# A nanobody against phosphoheptose isomerase

The target is a bacterial phosphoheptose isomerase, an enzyme that helps make heptose sugars for the cell envelope. The site combines polar loops with neighbouring helices and carries both acidic and basic side chains.

Target sequence: MSFLIGNEVAASLSALQEVLTPQFLSGIDPIAQRLASSLRGGGKFLIMGNGGSAADAQHIAAELIGRYKIERPGLPAIALSTDSSFLTAWSNDYSYETVFSRQVEALAHPGDIVWGISTSGNSTNVVRAFEAAKAVGATTFGLLGRDGGTLAPLSDLAVVVPLKETDRIQTAHLLIYHALCAALDEQFRPVPVDG

Starting nanobody (VHH, 115 residues): QVQLQESGGGLVQAGGSLRLSCAVSGITFSDAGFYWYRQAPGKQRELVAIIYSDGITRYADSAKGRFTISRDNTKNTVYLQMDNLKPEDTAVYYCNADLEGDNYWGQGTQVTVSS

Here is the predicted structure of the unmutated complex.
């Protein structure tokens, strides 16, 4: 038997366990507070990525604008990977390289979070989106992999998962953004008004 | 198969100039963004310059005013012109391409700047 599903899963779990240490994960707690502060100040999240990271962006936005685990008001989040009319028209007429930066230019305000997801840290359309975010005074959050690439120093907030394999980085990203969603649930848990 | 082949490195005196080339095949060159990185011994790899698919460029602070990134879409080649070289520019220089979130690396070319 040359390939077994159990061996592949076990190898991925082992790799994740080696890098997702308590020390690494504790560094993410302040990021949750910064995300919550943006929302309290009236900001919104603009979330983007390519391929599987485009699916991640959509997943995060759904967990926030709907709900994750508790009943709470919808939290403003938009995935920039979902408007196929814009994405196809803009890519056809201009370039896929600016599909996210154009939306950031149109939608982002000071106080917003521009949340880029890139397993390489070098997704050029995310790099251009971060440049647009800085130009409008929005905060950049990089959920990244490998060595963080060009995006890490462009990120006001960064999580860099130090793995090489895209699939394992994306699995780590899923664990992390679900934990961030849980943290935001707690930050926005309704307080009873009647004593 | 995507291939990036750097050339043009070598030994140069401080104050001198070098031009690096990165020949690219196996991707739609005109749609890709390109990066030059460098890595000195014992140091982390650092960005030097970016050129976007539309020709807009960006530079690290250490490179501004001395280095120029350019692209030739007819030759599928990216260039890094390095002027007024300093000993701290000594490093292996890597070409990197991004196409739709996929990243590709060359093997690197050594640049050595003697004082």
């Amino acid at each position: 038997m040359s390939f077994l599903i159990g061996n592949e899963v076990a190898a991925s779990l082992s790799a994740l366990q080696e890098v997702l240490t308590p020390q690494f994960l504790s560094g993410i707690d302040p990021i949750a507070q910064r995300l919550a502060s943006s929302l309290r100040g009236g900001g919104k999240f603009l979330i983007m990525g390519n391929g599987g990271s485009a699916a991640d962006a959509q997943h995060i936005a759904a967990e926030l604008i709907g709900r994750y685990k508790i009943e709470r008001p919808g939290l403003p989040a938009i995935a920039l990977s979902t408007d196929s009319s814009f994405l196809t028209a803009w890519s056809n007429d201009y370039s896929y390289e600016t599909v996210f930066s154009r939306q950031v230019e149109a939608l982002a305000h000071p106080g917003d979070i521009v949340w880029g997801i890139s397993t390489s840290g070098n997704s050029t359309n995310v790099v251009r989106a971060f440049e647009a975010a800085k130009a409008v005074g929005a905060t950049t959050f990089g959920l990244l992999g490998r060595d963080g690439g060009t995006l890490a120093p462009l990120s006001d907030l960064a999580v860099v998962v130090p793995l090489k394999e895209t699939d394992r980085i994306q699995t780590a990203h899923l664990l992390i953004y679900h934990a961030l969603c849980a943290a935001l649930d707690e930050q926005f848990r309704p307080v009873p008004v009647d004593g | 198969q995507v291939q990036l082949q750097e050339s043009g490195g070598g030994l140069v005196q401080a104050g001198g100039s070098l031009r690096l080339s990165c020949a690219v095949s196996g991707i739609t060159f005109s749609d890709a963004g390109f990066y030059w990185y460098r890595q000195a011994p014992g140091k982390q790899r650092e960005l030097v310059a970016i050129i976007y698919s539309d020709g807009i460029t960006r530079y690290a602070d250490s490179a501004k005013g001395r280095f120029t990134i350019s692209r030739d879409n007819t030759k599928n080649t990216v260039y890094l012109q390095m002027d007024n070289l300093k000993p701290e520019d000594t490093a292996v220089y890597y070409c990197n391409a991004d196409l739709e979130g996929d990243n590709y690396w060359g093997q690197g070319t050594q640049v050595t700047v003697s004082s």

Residues are numbered sequentially along each chain, not by an antibody scheme. All structures and binding outcomes here are computed predictions, and none has been measured.

In the starting model, the binder's CDR2 faces target E97, R128 and E131, while its CDR3 lies along target S120, N122, S123 and T124. Binder Y35 and Y37 reach target N122 and T150. Each mutant is made from the best design so far, the incumbent, and compared with it.

## D54Y

Following D54Y, how does the binder compare with the incumbent?

Result: It is predicted to bind far worse. Binder D54, in CDR2, forms a salt bridge with target R128 but also lies near the like charge of target E97. Tyrosine removes both attraction and repulsion, and the mutant cannot be placed reliably on the target. The salt bridge may outweigh the repulsion, or the ring may be too bulky.

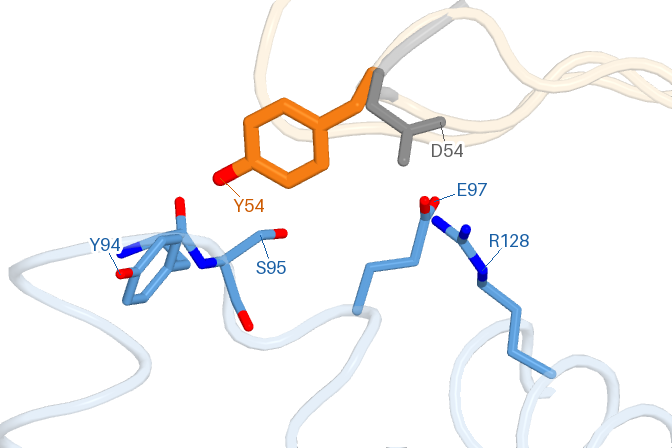
D54Y overlaid on the incumbent's pose, with the old side chain gray, the new one orange, and target Y94, S95, E97 and R128 blue. The close-ups each come from a single predicted structure, whose polar contacts are dashed; the discussion ignores those that don't recur across predictions.

## D98S

Does D98S weaken binding?

Result: Yes, predicted binding falls sharply. Binder D98, in CDR3, rests against target S123 and T124 and hydrogen-bonds to both the backbone and the side chain of T124. With serine, the binding mode becomes uncertain. A shorter, neutral side chain probably cannot bridge these groups as a carboxylate does.

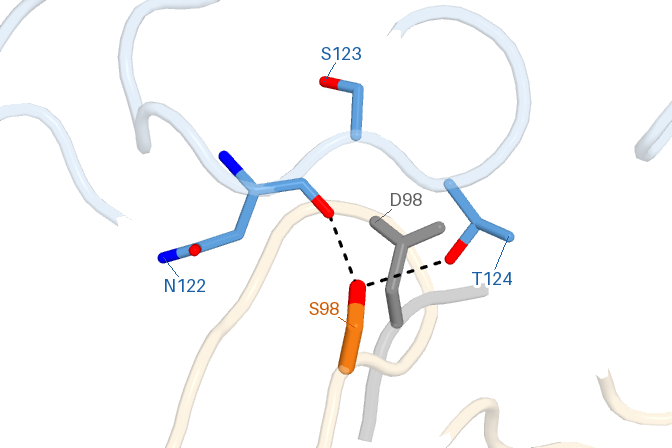
D98S beside target N122, S123 and T124.

## Y52K

What does Y52K do to the strength of the complex?

Result: It greatly weakens the modelled complex. Binder Y52, in CDR2, lies against target E97, T124, R128 and E131 and hydrogen-bonds to E131. Lysine could in principle pair with either glutamate, yet no dependable arrangement emerges. A flexible, charged chain seems a poor substitute for a broad ring.

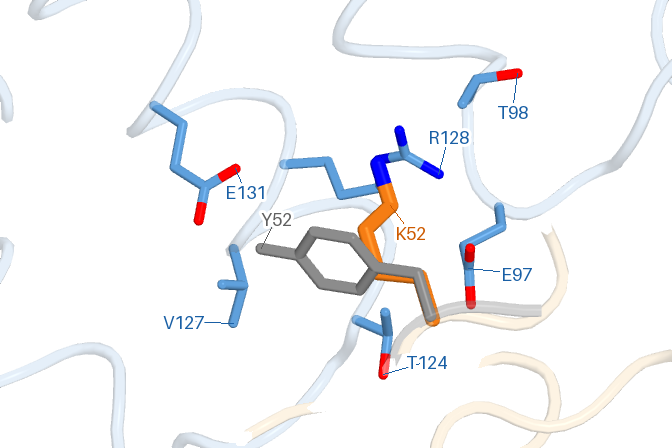
Y52K overlaid on the incumbent's pose, with target E97, T98, T124, V127, R128 and E131.

## Y52H

Suppose Y52H is introduced. What happens to binding?

Result: It is expected to weaken greatly. Histidine keeps a ring where tyrosine meets target T124, R128 and their neighbours, but its own contacts cannot be established. Imidazole is smaller and more polar, which suggests that aromatic character alone is not enough.

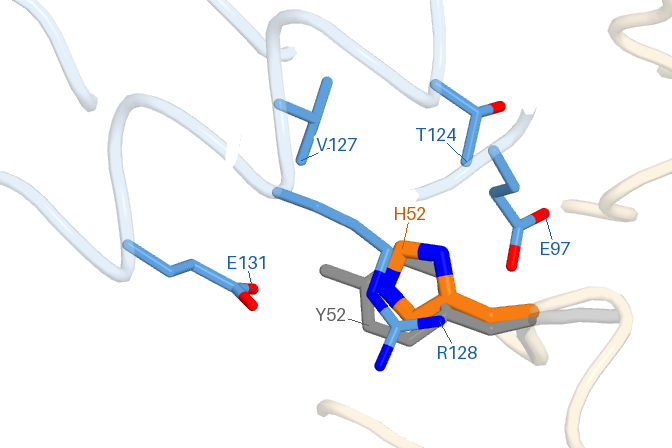
Y52H overlaid on the incumbent's pose, with target E97, T124, V127, R128 and E131.

## R58W

What consequence does R58W have for binding?

Result: Predicted binding becomes much weaker. Binder R58, in CDR2, makes a salt bridge with target E131. Tryptophan replaces the positive charge with a rigid, bulky ring, and the mutant has no convincing fit. Either the lost charge or the new shape could be responsible.

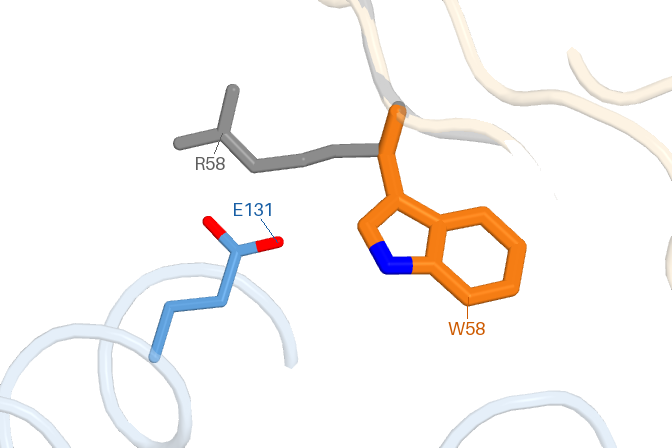
R58W overlaid on the incumbent's pose, with target E131.

## R58N

Is R58N a help, a hindrance, or neither?

Result: A large hindrance to predicted binding. Asparagine is small and polar but cannot form arginine's salt bridge with target E131, and the binder's placement is again unresolved. Two very different neutral residues fare alike, which points to charge as the important property.

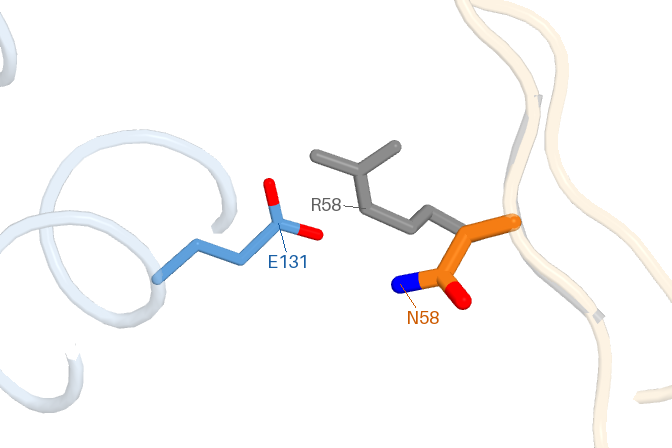
R58N overlaid on the incumbent's pose, with target E131.

## N103Q

Following N103Q, how does binding compare with the incumbent's?

Result: It is computed to be far worse. Binder N103, in CDR3, hydrogen-bonds to target S120 and nestles against S120 and N122. Glutamine carries the same amide one methylene farther out, and the resulting model is too uncertain to interpret. The extra length may be hard to accommodate beside this loop.

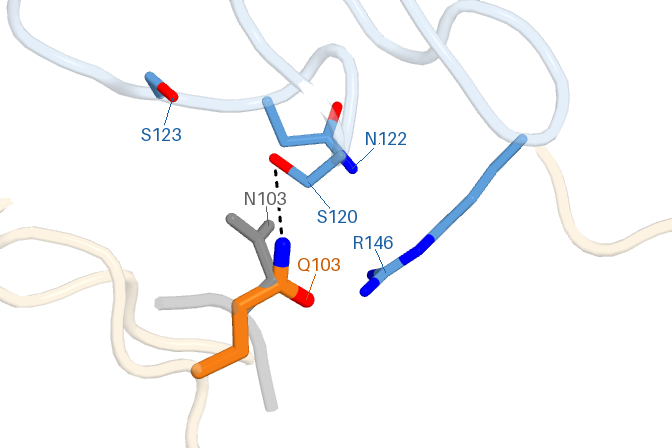
N103Q beside target S120, N122, S123 and R146.

## S53H

Does S53H weaken binding?

Result: Yes, by a wide margin in the prediction. Binder S53, in CDR2, hydrogen-bonds to target E97 through both its backbone and its hydroxyl. The histidine mutant has no well-defined position on the target. Its ring plausibly prevents the close approach these bonds need.

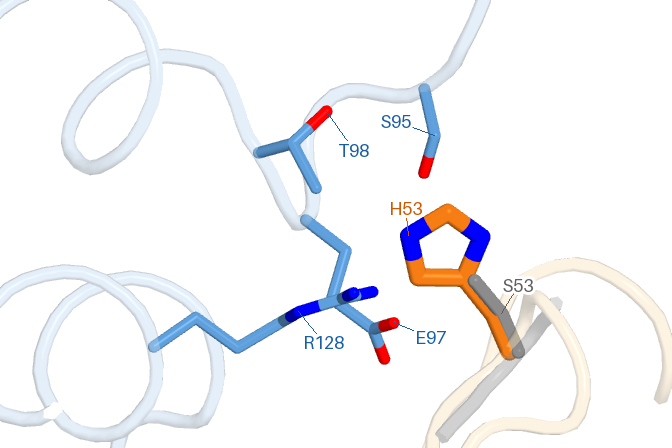
S53H overlaid on the incumbent's pose, with target S95, E97, T98 and R128.

## S53N

What does S53N do to the strength of the complex?

Result: It lowers the predicted strength severely. Asparagine, like serine, could donate a hydrogen bond to target E97, but no trustworthy geometry is found. Together with histidine, it suggests that this position has little room for anything larger than serine.

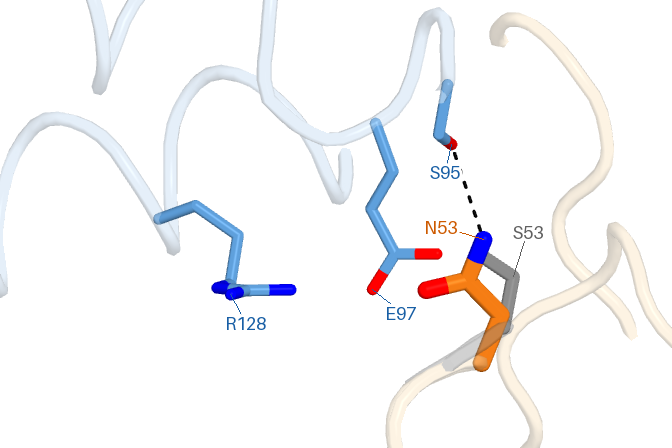
S53N beside target S95, E97 and R128.

## N96Y

Suppose the binder carries N96Y. What happens to its binding?

Result: It is expected to be much weaker. Binder N96, in CDR3, only grazes target N122. Tyrosine offers more surface, but it leaves the docking in doubt. The light original contact does not explain so large a loss, though crowding by the ring is one possibility.

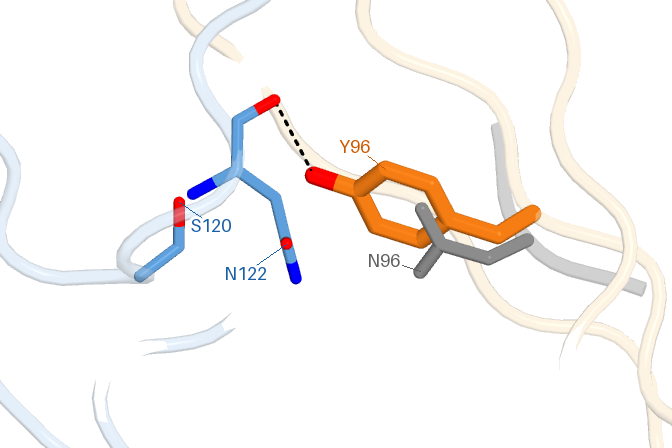
Binder mutation N96Y beside target S120 and N122.

## R58K

What consequence does R58K have for binding?

Result: Predicted binding becomes stronger, and this mutant replaces the starting design as the incumbent. The salt bridge from binder R58 to target E131 gives way to a marginal contact from lysine, and binder N103 loses its hydrogen bond to target S120. These contacts do not explain the gain. Unlike tryptophan and asparagine, lysine keeps the positive charge, so a cation near E131 may matter more than a direct salt bridge.

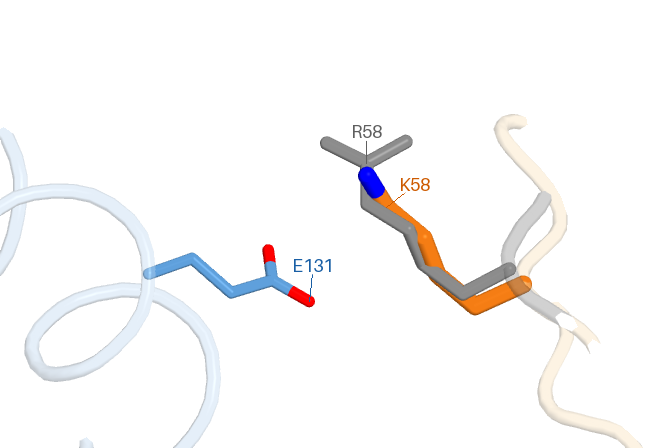
R58K beside target E131.

## S53G

What is the verdict on S53G: a help, a hindrance, or neither?

Result: A hindrance, with weaker predicted binding than the R58K incumbent. Glycine keeps the backbone hydrogen bond to target E97 but lacks the one from serine's hydroxyl. Binder Y52 also loses its packing against E97, although binder N103 regains its bond to target S120. Small size seems to preserve the binding mode, with the hydroxyl adding something further.

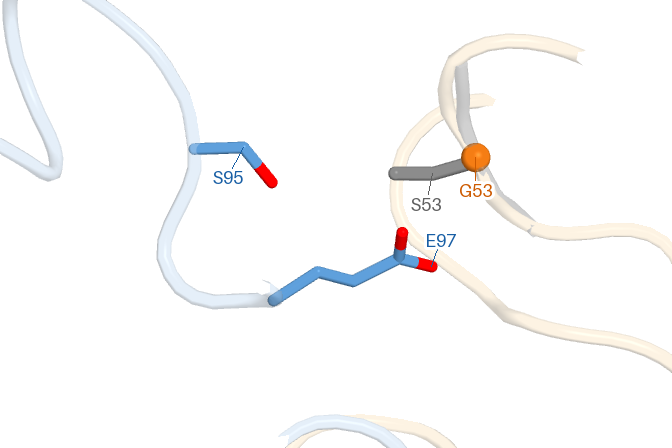
S53G beside target S95 and E97.

## G33V

Following G33V, how does the binder compare with the incumbent?

Result: Its modelled binding is far worse. Binder G33, in CDR1, just brushes target E97 and T124, and the valine mutant cannot be positioned with any certainty. A branched side chain may not fit the gap, or the loop may need glycine's backbone freedom.

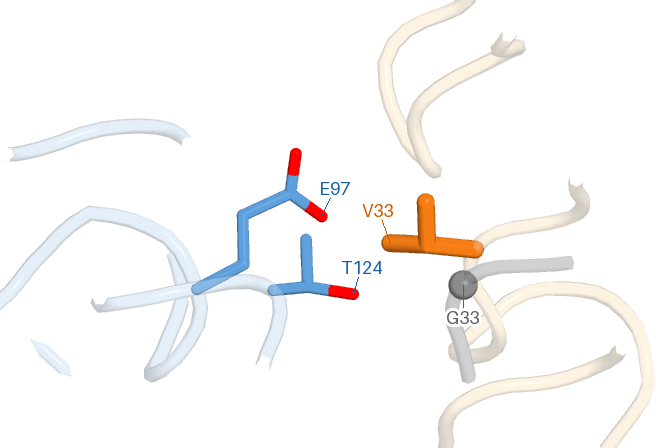
G33V beside target E97 and T124.

## G101A

Does G101A weaken binding?

Result: Yes, the predicted loss is large. Binder G101, in CDR3, makes only glancing contact with target N50, S120 and S123. One added methyl group leaves no credible model of the complex. It may crowd the target's loops or disfavor the turn that CDR3 makes here.

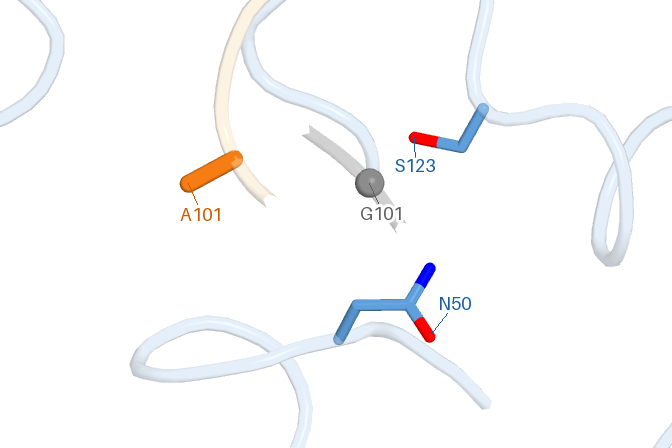
G101A beside target N50 and S123.

## Y52F

What does Y52F do to the strength of the complex?

Result: It greatly strengthens the modelled complex, making R58K+Y52F the incumbent. Without the hydroxyl, the binder's ring gives up its hydrogen bond and packing with target E131. It stays against target E97, T124 and R128 and now also meets V127. Binder Y35 trades its hydrogen bond to target T124 for packing.

Set beside lysine and histidine, this suggests that the patch suits a broad, nonpolar ring. Valine, threonine's methyl group and the carbon stems of charged residues can together provide a hydrophobic surface.

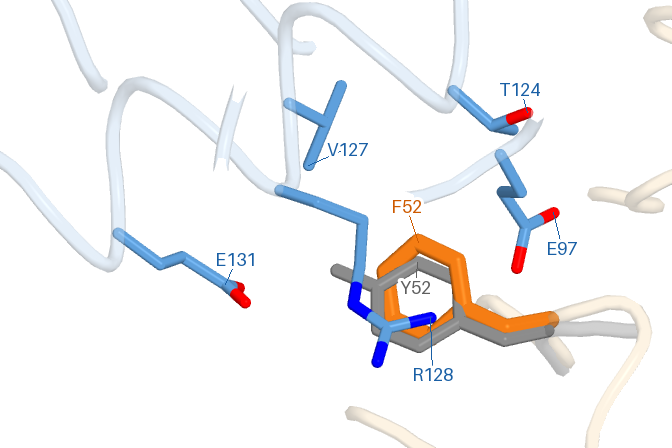
Y52F beside target E97, T124, V127, R128 and E131.

## N103Q on R58K+Y52F

Suppose N103Q is introduced into this incumbent. What happens to binding?

Result: It is again predicted to weaken greatly, so asparagine stays. Here binder N103 simply rests against target S120, whereas glutamine adds a hydrogen bond to S120 and packing against N122. Elsewhere, binder L47 gains contact with target T150, but binder Y37, in the framework, loses its hydrogen bonds to the side chain and backbone of T150. Binder D98 also loses its packing against target N122. The longer side chain probably shifts the binder, gaining local contacts at a greater cost elsewhere.

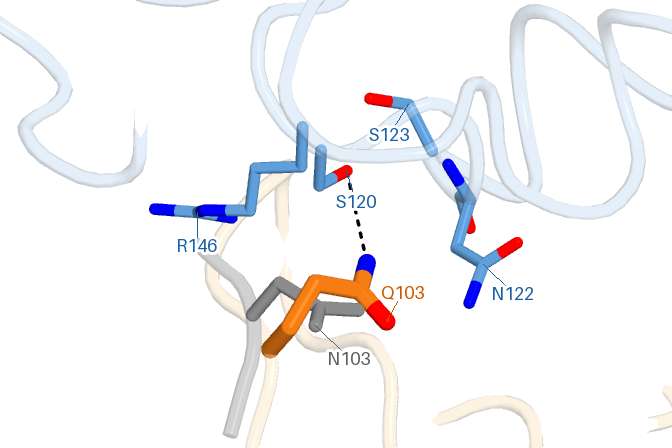
N103Q in the R58K+Y52F background, beside target S120, N122, S123 and R146.

## R58K+Y52F and what the target wants

The best design overall is R58K+Y52F. Its interface is modelled with confidence, and it is predicted to bind far better than the starting nanobody.

Final sequence: QVQLQESGGGLVQAGGSLRLSCAVSGITFSDAGFYWYRQAPGKQRELVAIIFSDGITKYADSAKGRFTISRDNTKNTVYLQMDNLKPEDTAVYYCNADLEGDNYWGQGTQVTVSS

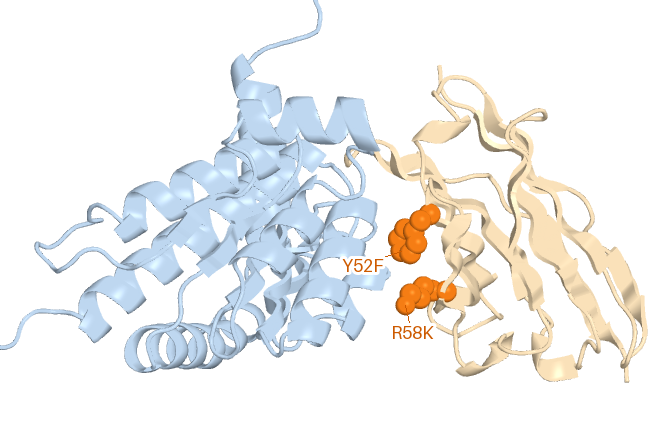
The whole final complex, with the target pale blue, the binder pale orange, and the side chains changed by R58K+Y52F as orange spheres.

In the binder's CDR2, the predictions favor a nonpolar aromatic ring at 52, lying against target E97, T124, V127 and R128. They also favor a small hydroxyl side chain at 53 for target E97, an acid at 54 for target R128, and a positive charge at 58 near target E131, with lysine ahead of arginine.

In CDR3, they favor aspartate at 98 to hold target T124, and compact asparagines at 96 and 103. In the final model, binder N96 hydrogen-bonds to target N122 and binder N103 sits against target S120. Binder Y35 and Y37 engage target N122 and T150, and binder E100 leans on target Y96, but no mutant tests these three positions.

The predictions argue against replacing the binder's glycines at 33 and 101, enlarging 53, 96 or 103, removing the charges at 54, 58 or 98, or putting a charged chain or small polar ring at 52. They favor the fit of the whole interface over any one added hydrogen bond.